Substitutions in a nanobody against a Streptomyces tetratricopeptide repeat protein

The starting design is a nanobody (VHH) set against a largely helical face of its target, a tetratricopeptide repeat protein from Streptomyces, possibly a single domain of it.

Target sequence: MTTAVHPAVERADLLIDLKRYEEARELLARRLAEDPEDVRAWVKLARSHLGDDKDGPKALQATERALALDPEDIGALVIHAHALRAACRFPETEGILREVIRLAPDHWHGYALLADWLWRIRVIRSA

Starting nanobody: QVQLQESGGGLVQAGGSLRLSCAASGRTDGIILDGWFRQAPGKEREFVAAVIWSDDEAYNADSVKGRFTISRDNAKNTVSLQMNSLKPEDTAVYYCAAFQPGEEPGHYKAYWGQGTQVTVSS

Predicted complex (target, then binder):
């Protein structure tokens, strides 16, 4: 843990866990008006759009801002991959997941995400 | 329910080799990833190696890369870990694990074996 998380972002994260997505987005919008370079806030905004409406394009806008600020942020890359999947941009989804593995080879979550994706894309491609 | 049982642990000299095996029973139709983890006394459980069900792609943690090889045998429903060039710091209880997607995106349900002790003496 090397990046401090603003209290508003922590609260928004709890609201997302409680499925109170619009409240989370309002809180995050206020935070981003104060600090548009808060990578954590952009990531949680993207997560909120994937949570209630599966809105890939809006999630992508937020993760693209996060990745412009920190191109190697693992949380941003993971949410970006989910957003690409929701927007049906499948080859890009796999590319991002392999990047997550390259950046964090000692953490199992990237492998589980890629495994889940490869299983799903095999079903889609065989249809 | 998925049940996992490790075997093949034991005492070995530094530089030696061991082969761990993990037998799975029960329903496995939702499993997407098999893995090996280890836990030394007083430390948190750490990732060692994983293999993806769909295409048998294998991955290793940096600390064991080049020395350990995970493989899967679908006919025997087993996952193995070949451990070569063992070092005292590899001493740990080794657990096999199997993962399937949970109900929410990005969440996975893990099934764990009971563990097998590997002790590497210098």
């Amino acid at each position: 843990m090397t990046t401090a998380v603003h209290p508003a972002v922590e609260r928004a994260d709890l609201l997302i866990d409680l499925k109170r997505y619009e409240e989370a987005r309002e809180l995050l919008a206020r935070r981003l008006a104060e600090d548009p370079e808060d990578v954590r806030a952009w990531v949680k905004l993207a997560r909120s759009h994937l949570g209630d409406d599966k809105d890939g394009p809006k999630a992508l806008q937020a993760t693209e801002r996060a990745l412009a600020l920190d191109p190697e942020d693992i949380g941003a890359l993971v949410i970006h991959a989910h957003a690409l999947r929701a927007a049906c941009r499948f080859p890009e989804t796999e590319g991002i997941l392999r990047e997550v593995i390259r950046l964090a080879p000692d953490h199992w979550h990237g492998y589980a995400l890629l495994a889940d994706w490869l299983w799903r894309i095999r079903v889609i491609r065989s249809a | 329910q998925v049940q996992l049982q490790e075997s093949g642990g034991g005492l070995v000299q530094a530089g030696g080799s061991l082969r761990l095996s993990c037998a799975a029973s029960g329903r496995t139709d939702g499993i997407i990833l098999d893995g090996w983890f280890r836990q030394a006394p007083g430390k948190e459980r750490e990732f060692v190696a994983a293999v993806i069900w769909s295409d048998d792609e294998a991955y290793n943690a940096d600390s064991v890369k080049g020395r350990f090889t995970i493989s899967r045998d679908n006919a025997k429903n087993t996952v193995s870990l070949q451990m070569n060039s063992l070092k005292p710091e590899d001493t740990a209880v080794y657990y096999c694990a199997a993962f399937q997607p949970g109900e929410e995106p990005g969440h996975y349900k893990a099934y764990w074996g009971q563990g097998t002790q590997v002790t590497v003496s210098s």

Numbering is sequential along each chain and follows no antibody scheme. Every structure and every effect on binding described here is computed, not measured.

The nanobody's Ile32 and Leu33 (CDR1) and Ile52 (CDR2) gather around the target's Ala115. Framework residues Phe37 and Phe47 join Phe99 and Tyr108 (CDR3) around the target's Trp108. From CDR2, Glu57 and Tyr59 reach the target's Arg98. Each step changes the current lead, initially this design, and is compared with it.

1. What L33T with S54R does to predicted binding is weaken it sharply. The nanobody's Leu33 lies against target Tyr111, Ala112 and Ala115, and its Ser54 backbone hydrogen-bonds to target Arg122. The variant has no reliable pose. Threonine offers less nonpolar surface, and arginine brings positive charge near Arg122, so either could be responsible. Neither is kept.

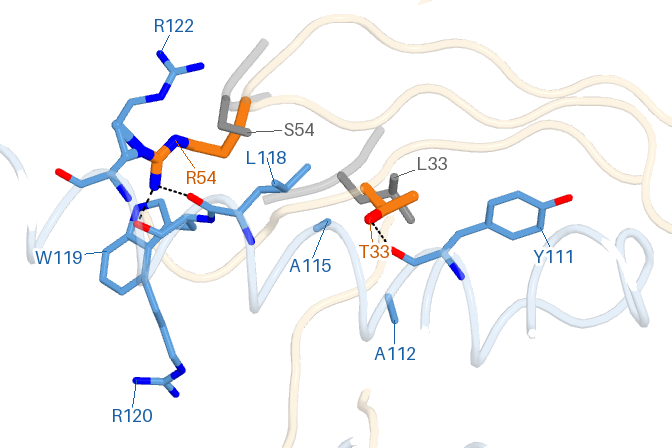
L33T and S54R near target Tyr111, Ala115 and Arg122, with old side chains gray, new ones orange and target residues blue. These views use one predicted model apiece and draw its polar contacts as dashes; the description keeps to bonds found in a majority of the models.

2. For L33P, predicted binding to the target is much lower, and the substitution is dropped. The variant cannot be placed with confidence. Proline probably cannot fill leucine's space over target Tyr111, Ala112 and Ala115, and its ring may also distort the CDR1 backbone.

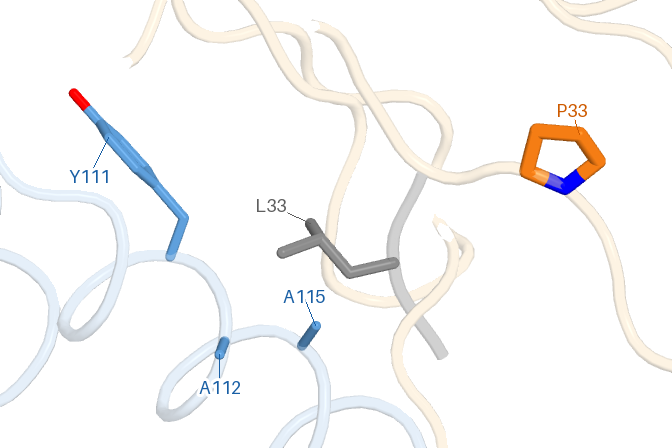
L33P laid onto the earlier design's pose, beside target Tyr111, Ala112 and Ala115.

3. Our model suggests that S54D with E57W hinders recognition of the target, so the current lead stays. Tryptophan cannot reproduce the salt bridge from the nanobody's Glu57 to target Arg98. That loss may outweigh any attraction between the new Asp54 and target Arg122, though the pose is too uncertain to tell.

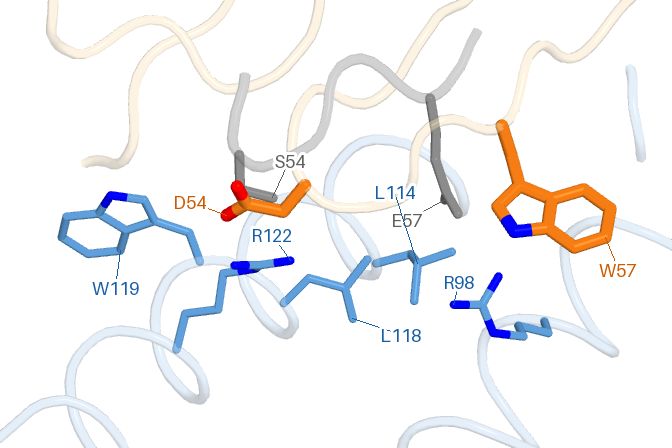
S54D and E57W near target Arg98, Leu118 and Arg122.

4. What I52W with Y108M does to predicted binding is weaken it greatly. In the current lead, which stays, Ile52 fits against target Leu114 and Ala115, while Tyr108 spans target Trp108, Ala112, Leu113 and Asp116. No dependable pose emerges. Tryptophan may crowd the first site, and flexible methionine may cover the second less well than a flat ring.

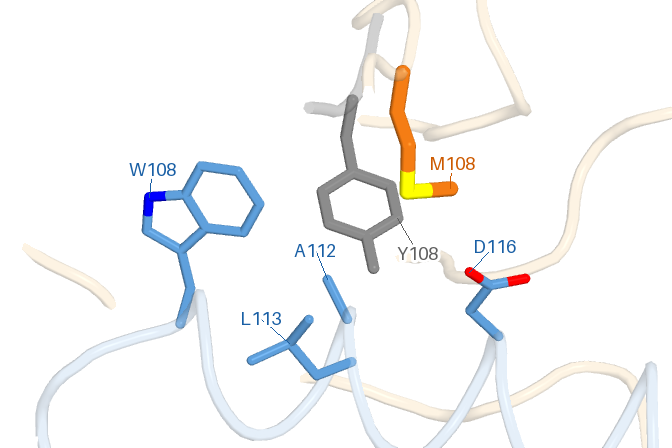
Y108M laid onto the earlier design's pose, beside target Trp108, Ala112, Leu113 and Asp116.

5. For I52V with Y59H, predicted binding is lower, and the pair is set aside. The nanobody's Tyr59 hydrogen-bonds to target Arg98 and rests on target Ile101 and Tyr111. Both replacements are smaller, so they may leave this nonpolar surface less covered, but the variant's contacts are unresolved.

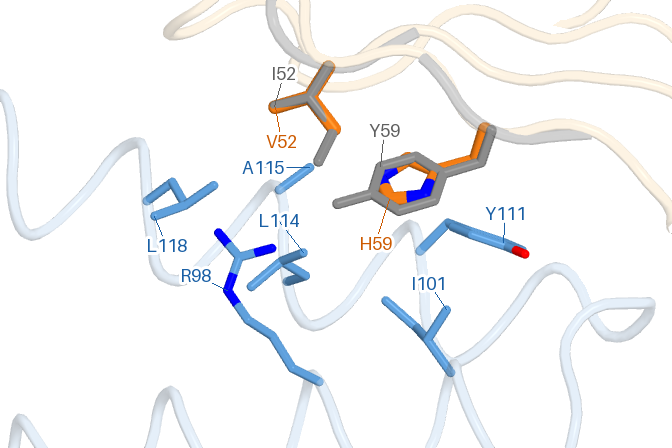
Y59H and I52V near target Arg98, Ile101, Tyr111, Leu114 and Ala115.

6. Our model suggests that Y59L with F99Y severely hinders recognition, and neither is retained. Leucine lacks the ring that the nanobody's Tyr59 presents to target Ile101 and Tyr111, while Tyr99 adds a hydroxyl where phenylalanine meets target Trp108. With no trustworthy pose, the two effects cannot be separated.

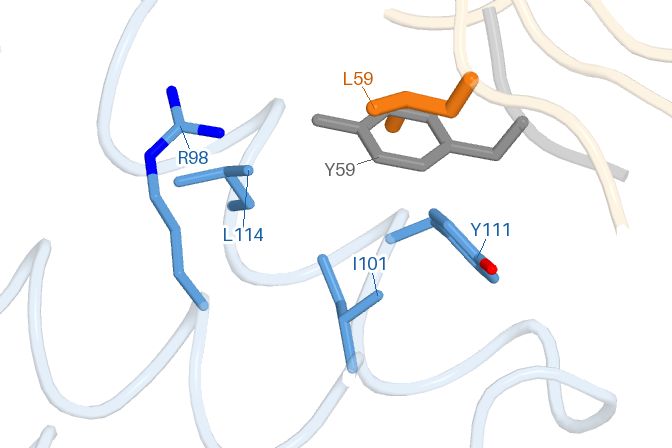
Y59L near target Arg98, Ile101, Tyr111 and Leu114.

7. What L33R with Y59F does to predicted binding is reduce it steeply, leaving the current lead in place. The pose is again uncertain. Arginine puts a charge where leucine meets target Tyr111, Ala112 and Ala115, a plausible cost. Phenylalanine also gives up the hydrogen bond to target Arg98, though its share of the loss is unknown.

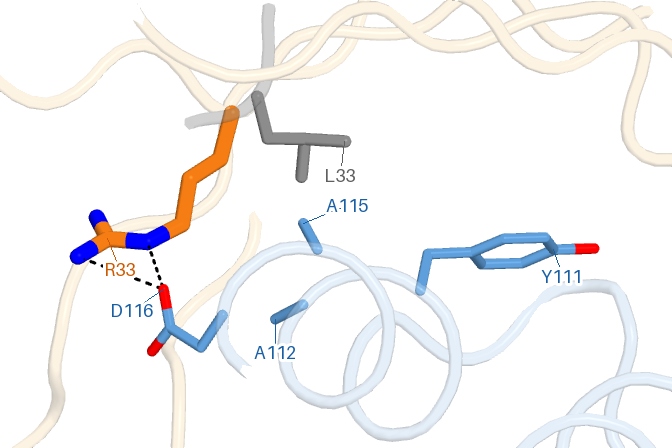
L33R near target Tyr111, Ala112, Ala115 and Asp116.

8. For D55G with P101R, predicted binding is higher, and this variant becomes the current lead. The nanobody's Asp55 only grazes target Leu118, and glycine makes no lasting contact. In CDR3, Pro101 just brushes target Asp116, whereas Arg101 leans on target Trp119, despite the like charge of target Arg120 nearby. The nanobody's Gly102 backbone now hydrogen-bonds to Arg120, and its Pro105 settles against target Arg85 and Arg120, while framework Asp62 leaves the target's own Pro105. A better-seated CDR3 may explain the gain, but neither substitution can claim it alone.

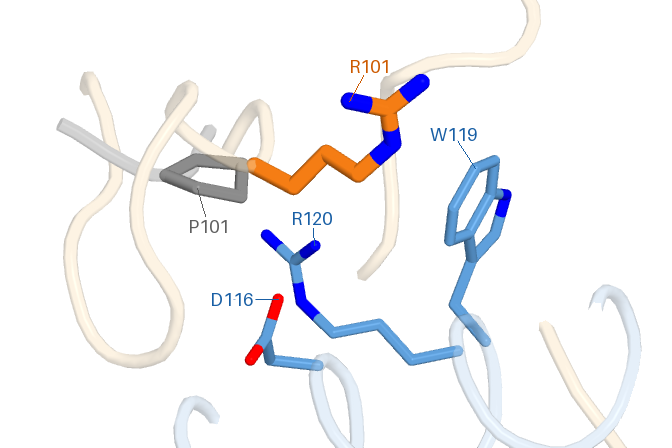
P101R near target Asp116, Trp119 and Arg120.

9. Our model suggests that I52W with S54V strongly hinders recognition, so both are discarded. The nanobody's Ser54 sits against target Leu118 in the current lead, and the variant finds no convincing pose. This is another large loss involving Trp52, consistent with limited room beside target Leu114 and Ala115.

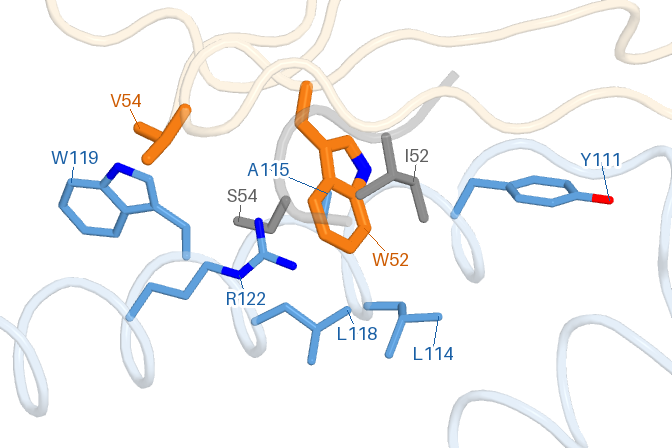
I52W and S54V near target Leu114, Ala115, Leu118 and Trp119.

10. What Y59W does to predicted binding is strengthen it, giving a new current lead. Tyrosine touches target Ile101 and Tyr111, while tryptophan covers Tyr111 and Leu114. The nanobody's Trp53 gains contact with target Trp119 and a hydrogen bond to the Ala115 backbone, and its Ile32 reaches target Ala112. Its Ile52 and Ser54 lose contacts, as does the Gly102 backbone. The broader ring probably suits this nonpolar patch, although the surrounding shifts may contribute.

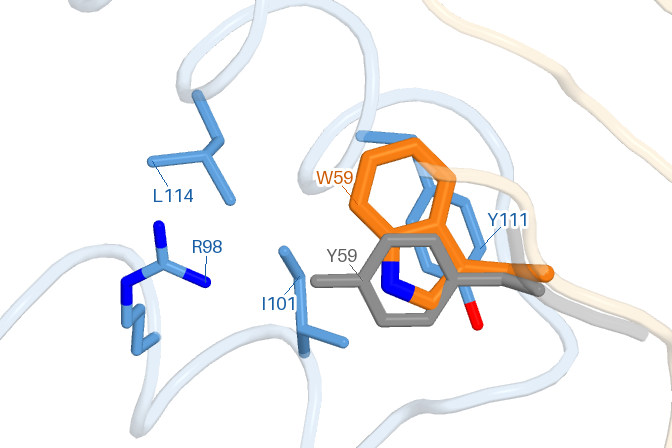
Y59W near target Arg98, Ile101, Tyr111 and Leu114.

11. For R101A with Y108F, predicted binding is higher, and both enter the current lead. Arg101 has been touching target Trp119 and forming a salt bridge with target Asp116, but close to target Arg120; alanine only skims all three. Phe108 stays on target Ala112, Leu113 and Asp116, giving up tyrosine's hydrogen bond to Asp116 and its contacts with target Trp108 and His109. The nanobody's Gly102 regains its hydrogen bond to Arg120, and its Ile52 reaches target Leu118. Relief of charge repulsion may help, but with several polar contacts lost, the gain is not fully explained.

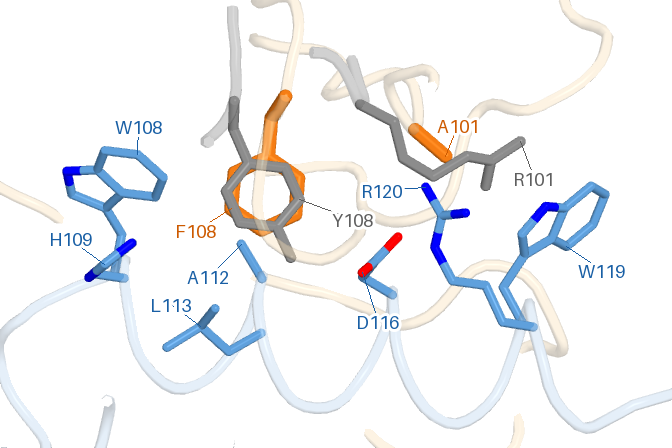
Y108F and R101A near target Ala112, Leu113, Asp116, Trp119 and Arg120.

12. Our model suggests that S54V with W59Y has little effect on recognition, and the current lead stays. Valine reaches target Leu118 and Trp119, where serine has no stable contact. Tyr59 trades target Leu114 for Ile101, and the nanobody's Ile52 shifts from Leu118 to Leu114. Gains and losses may cancel. The tolerance of Val54 here points toward Trp52 as the likelier problem in step 9.

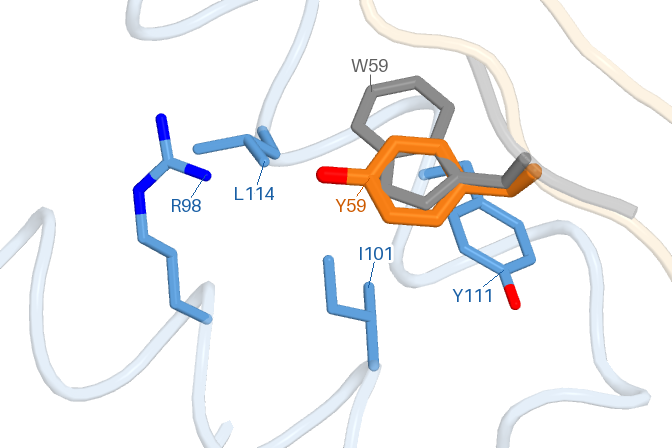
W59Y near target Arg98, Ile101, Tyr111 and Leu114.

13. What W53V with W59Y does to predicted binding is leave it about as it is, so neither is adopted. Valine loses the hold of the nanobody's Trp53 on target Trp119 and Arg122. Tyr59 hydrogen-bonds to target Arg98 and touches Ile101 and Tyr111, which may compensate. Tryptophan's advantage at position 59 may therefore depend on its neighbors.

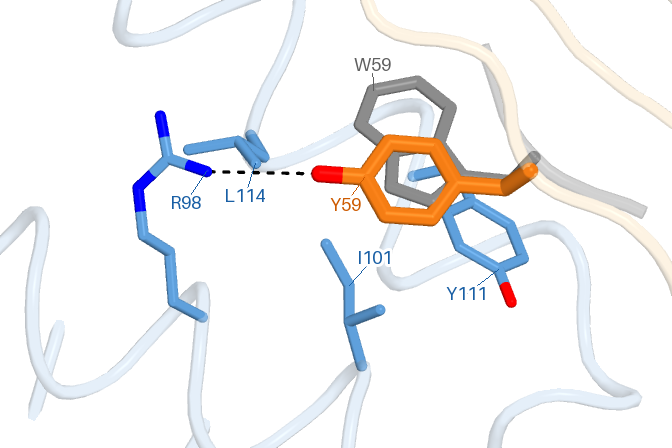
W59Y beside target Arg98, Ile101, Tyr111 and Leu114.

14. For W53F, predicted binding is steady, and the current lead keeps Trp53. Phenylalanine stays against target Trp119 and exchanges Arg122 for Leu118. Together with the valine variant, this suggests that nanobody position 53 accepts nonpolar side chains of varied size.

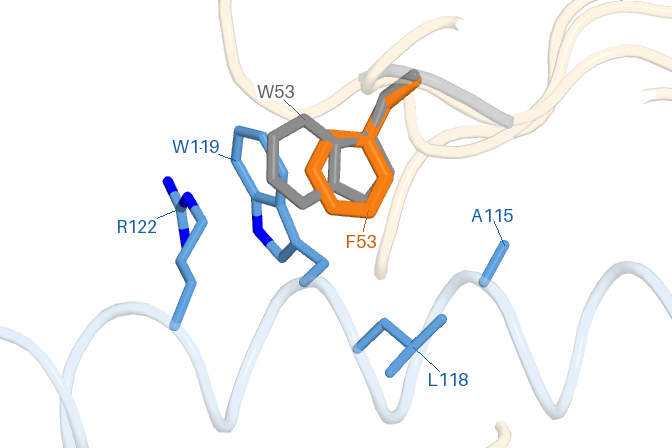
W53F near target Ala115, Leu118, Trp119 and Arg122.

15. Our model suggests that I32W with W59V greatly hinders recognition, and the pair is dropped. No pose is well supported. Tryptophan may be too bulky for Ile32's place against target Ala115, Asp116 and Trp119, while valine may be too short to cover target Tyr111 and Leu114.

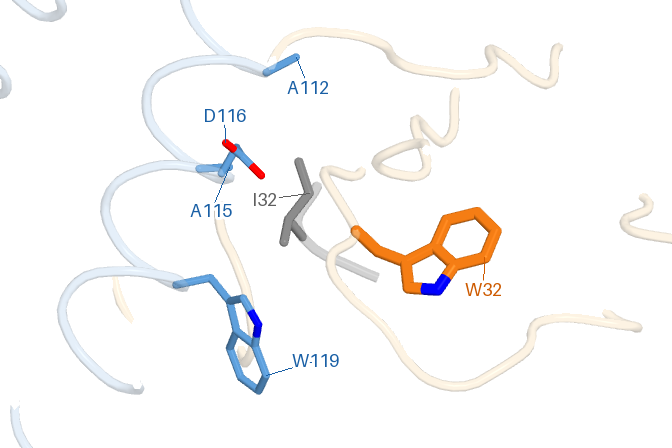
I32W near target Ala112, Ala115, Asp116 and Trp119.

16. What L33I with P105S does to predicted binding is weaken it, so the current lead stands. Ile33 meets the same target residues as leucine: Tyr111, Ala112 and Ala115. Ser105 keeps proline's contacts with target Arg85 and Arg120 and adds hydrogen bonds to Arg85 and Asp116. These contacts do not explain the loss; altered branching or a looser CDR3 might.

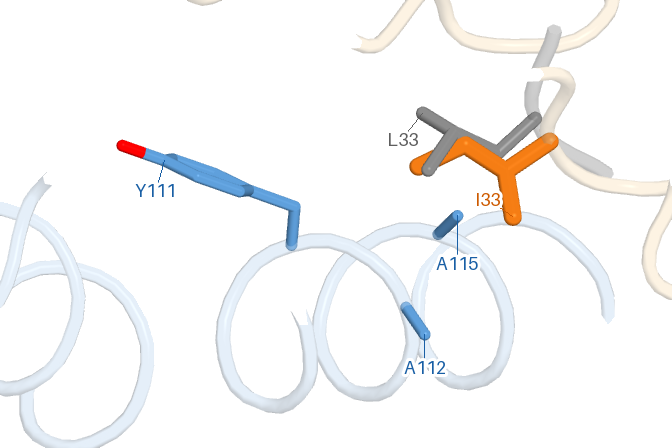
L33I near target Tyr111, Ala112 and Ala115.

17. For F99W with E104Y, predicted binding is essentially unchanged, and neither is carried forward. Trp99 remains on target Trp108 and also reaches Ala112. Nanobody position 104 hydrogen-bonds to target Arg120 through its backbone in both designs, which may be why its side chain can change.

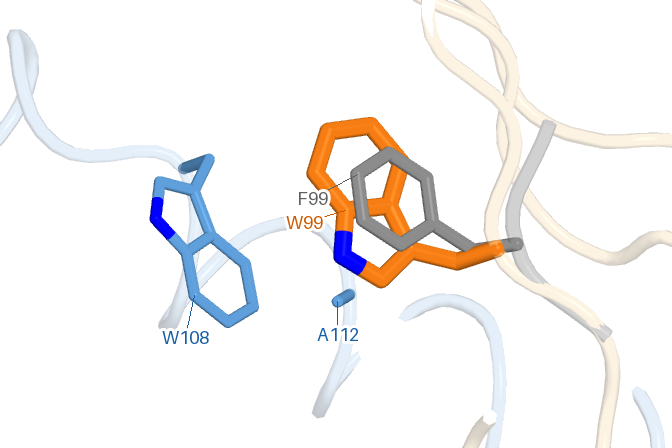
F99W near target Trp108 and Ala112.

The best design is the lead from step 11, which differs from the start by D55G, Y59W, P101A and Y108F. Its predicted binding is far better than the starting design's, with moderate confidence in the modelled interface.

Final nanobody: QVQLQESGGGLVQAGGSLRLSCAASGRTDGIILDGWFRQAPGKEREFVAAVIWSGDEAWNADSVKGRFTISRDNAKNTVSLQMNSLKPEDTAVYYCAAFQAGEEPGHFKAYWGQGTQVTVSS

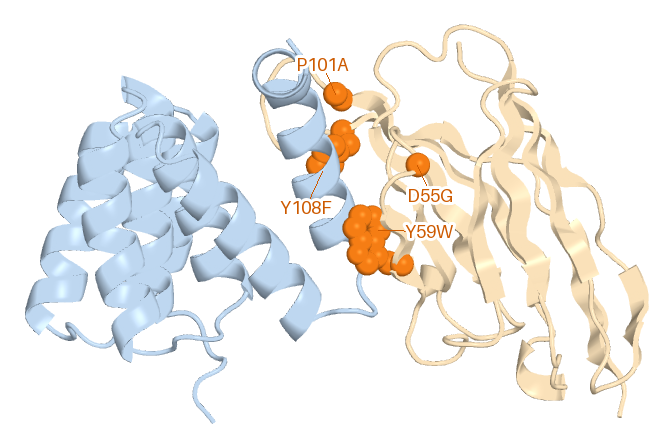
The final complex, with the target pale blue, the nanobody pale orange and side chains that differ from the start as orange spheres.

The predictions favor close nonpolar cover of the target surface from Trp108 to Trp119. On the nanobody, that means medium aliphatic side chains at Ile32, Leu33 and Ile52 around target Ala115, and aromatic rings at 37, 47 and 99 around target Trp108. Position 59 does best with tryptophan or tyrosine against target Tyr111, and phenylalanine serves at 108 over target Ala112 and Leu113. At the edges, the favored design keeps Glu57 paired with target Arg98, glycine at 55, alanine at 101 and proline at 105, with the CDR3 backbone hydrogen-bonding to target Asp116 and Arg120. Nanobody positions 53, 54 and 104 allow some variety.

The predictions disfavor proline at nanobody position 33. On the weaker evidence of paired substitutions, they also argue against polar or charged residues there, tryptophan at 32 or 52, smaller side chains at 59, methionine at 108 and loss of the acid at 57. Extra hydrogen bonds alone are no guarantee of better predicted binding.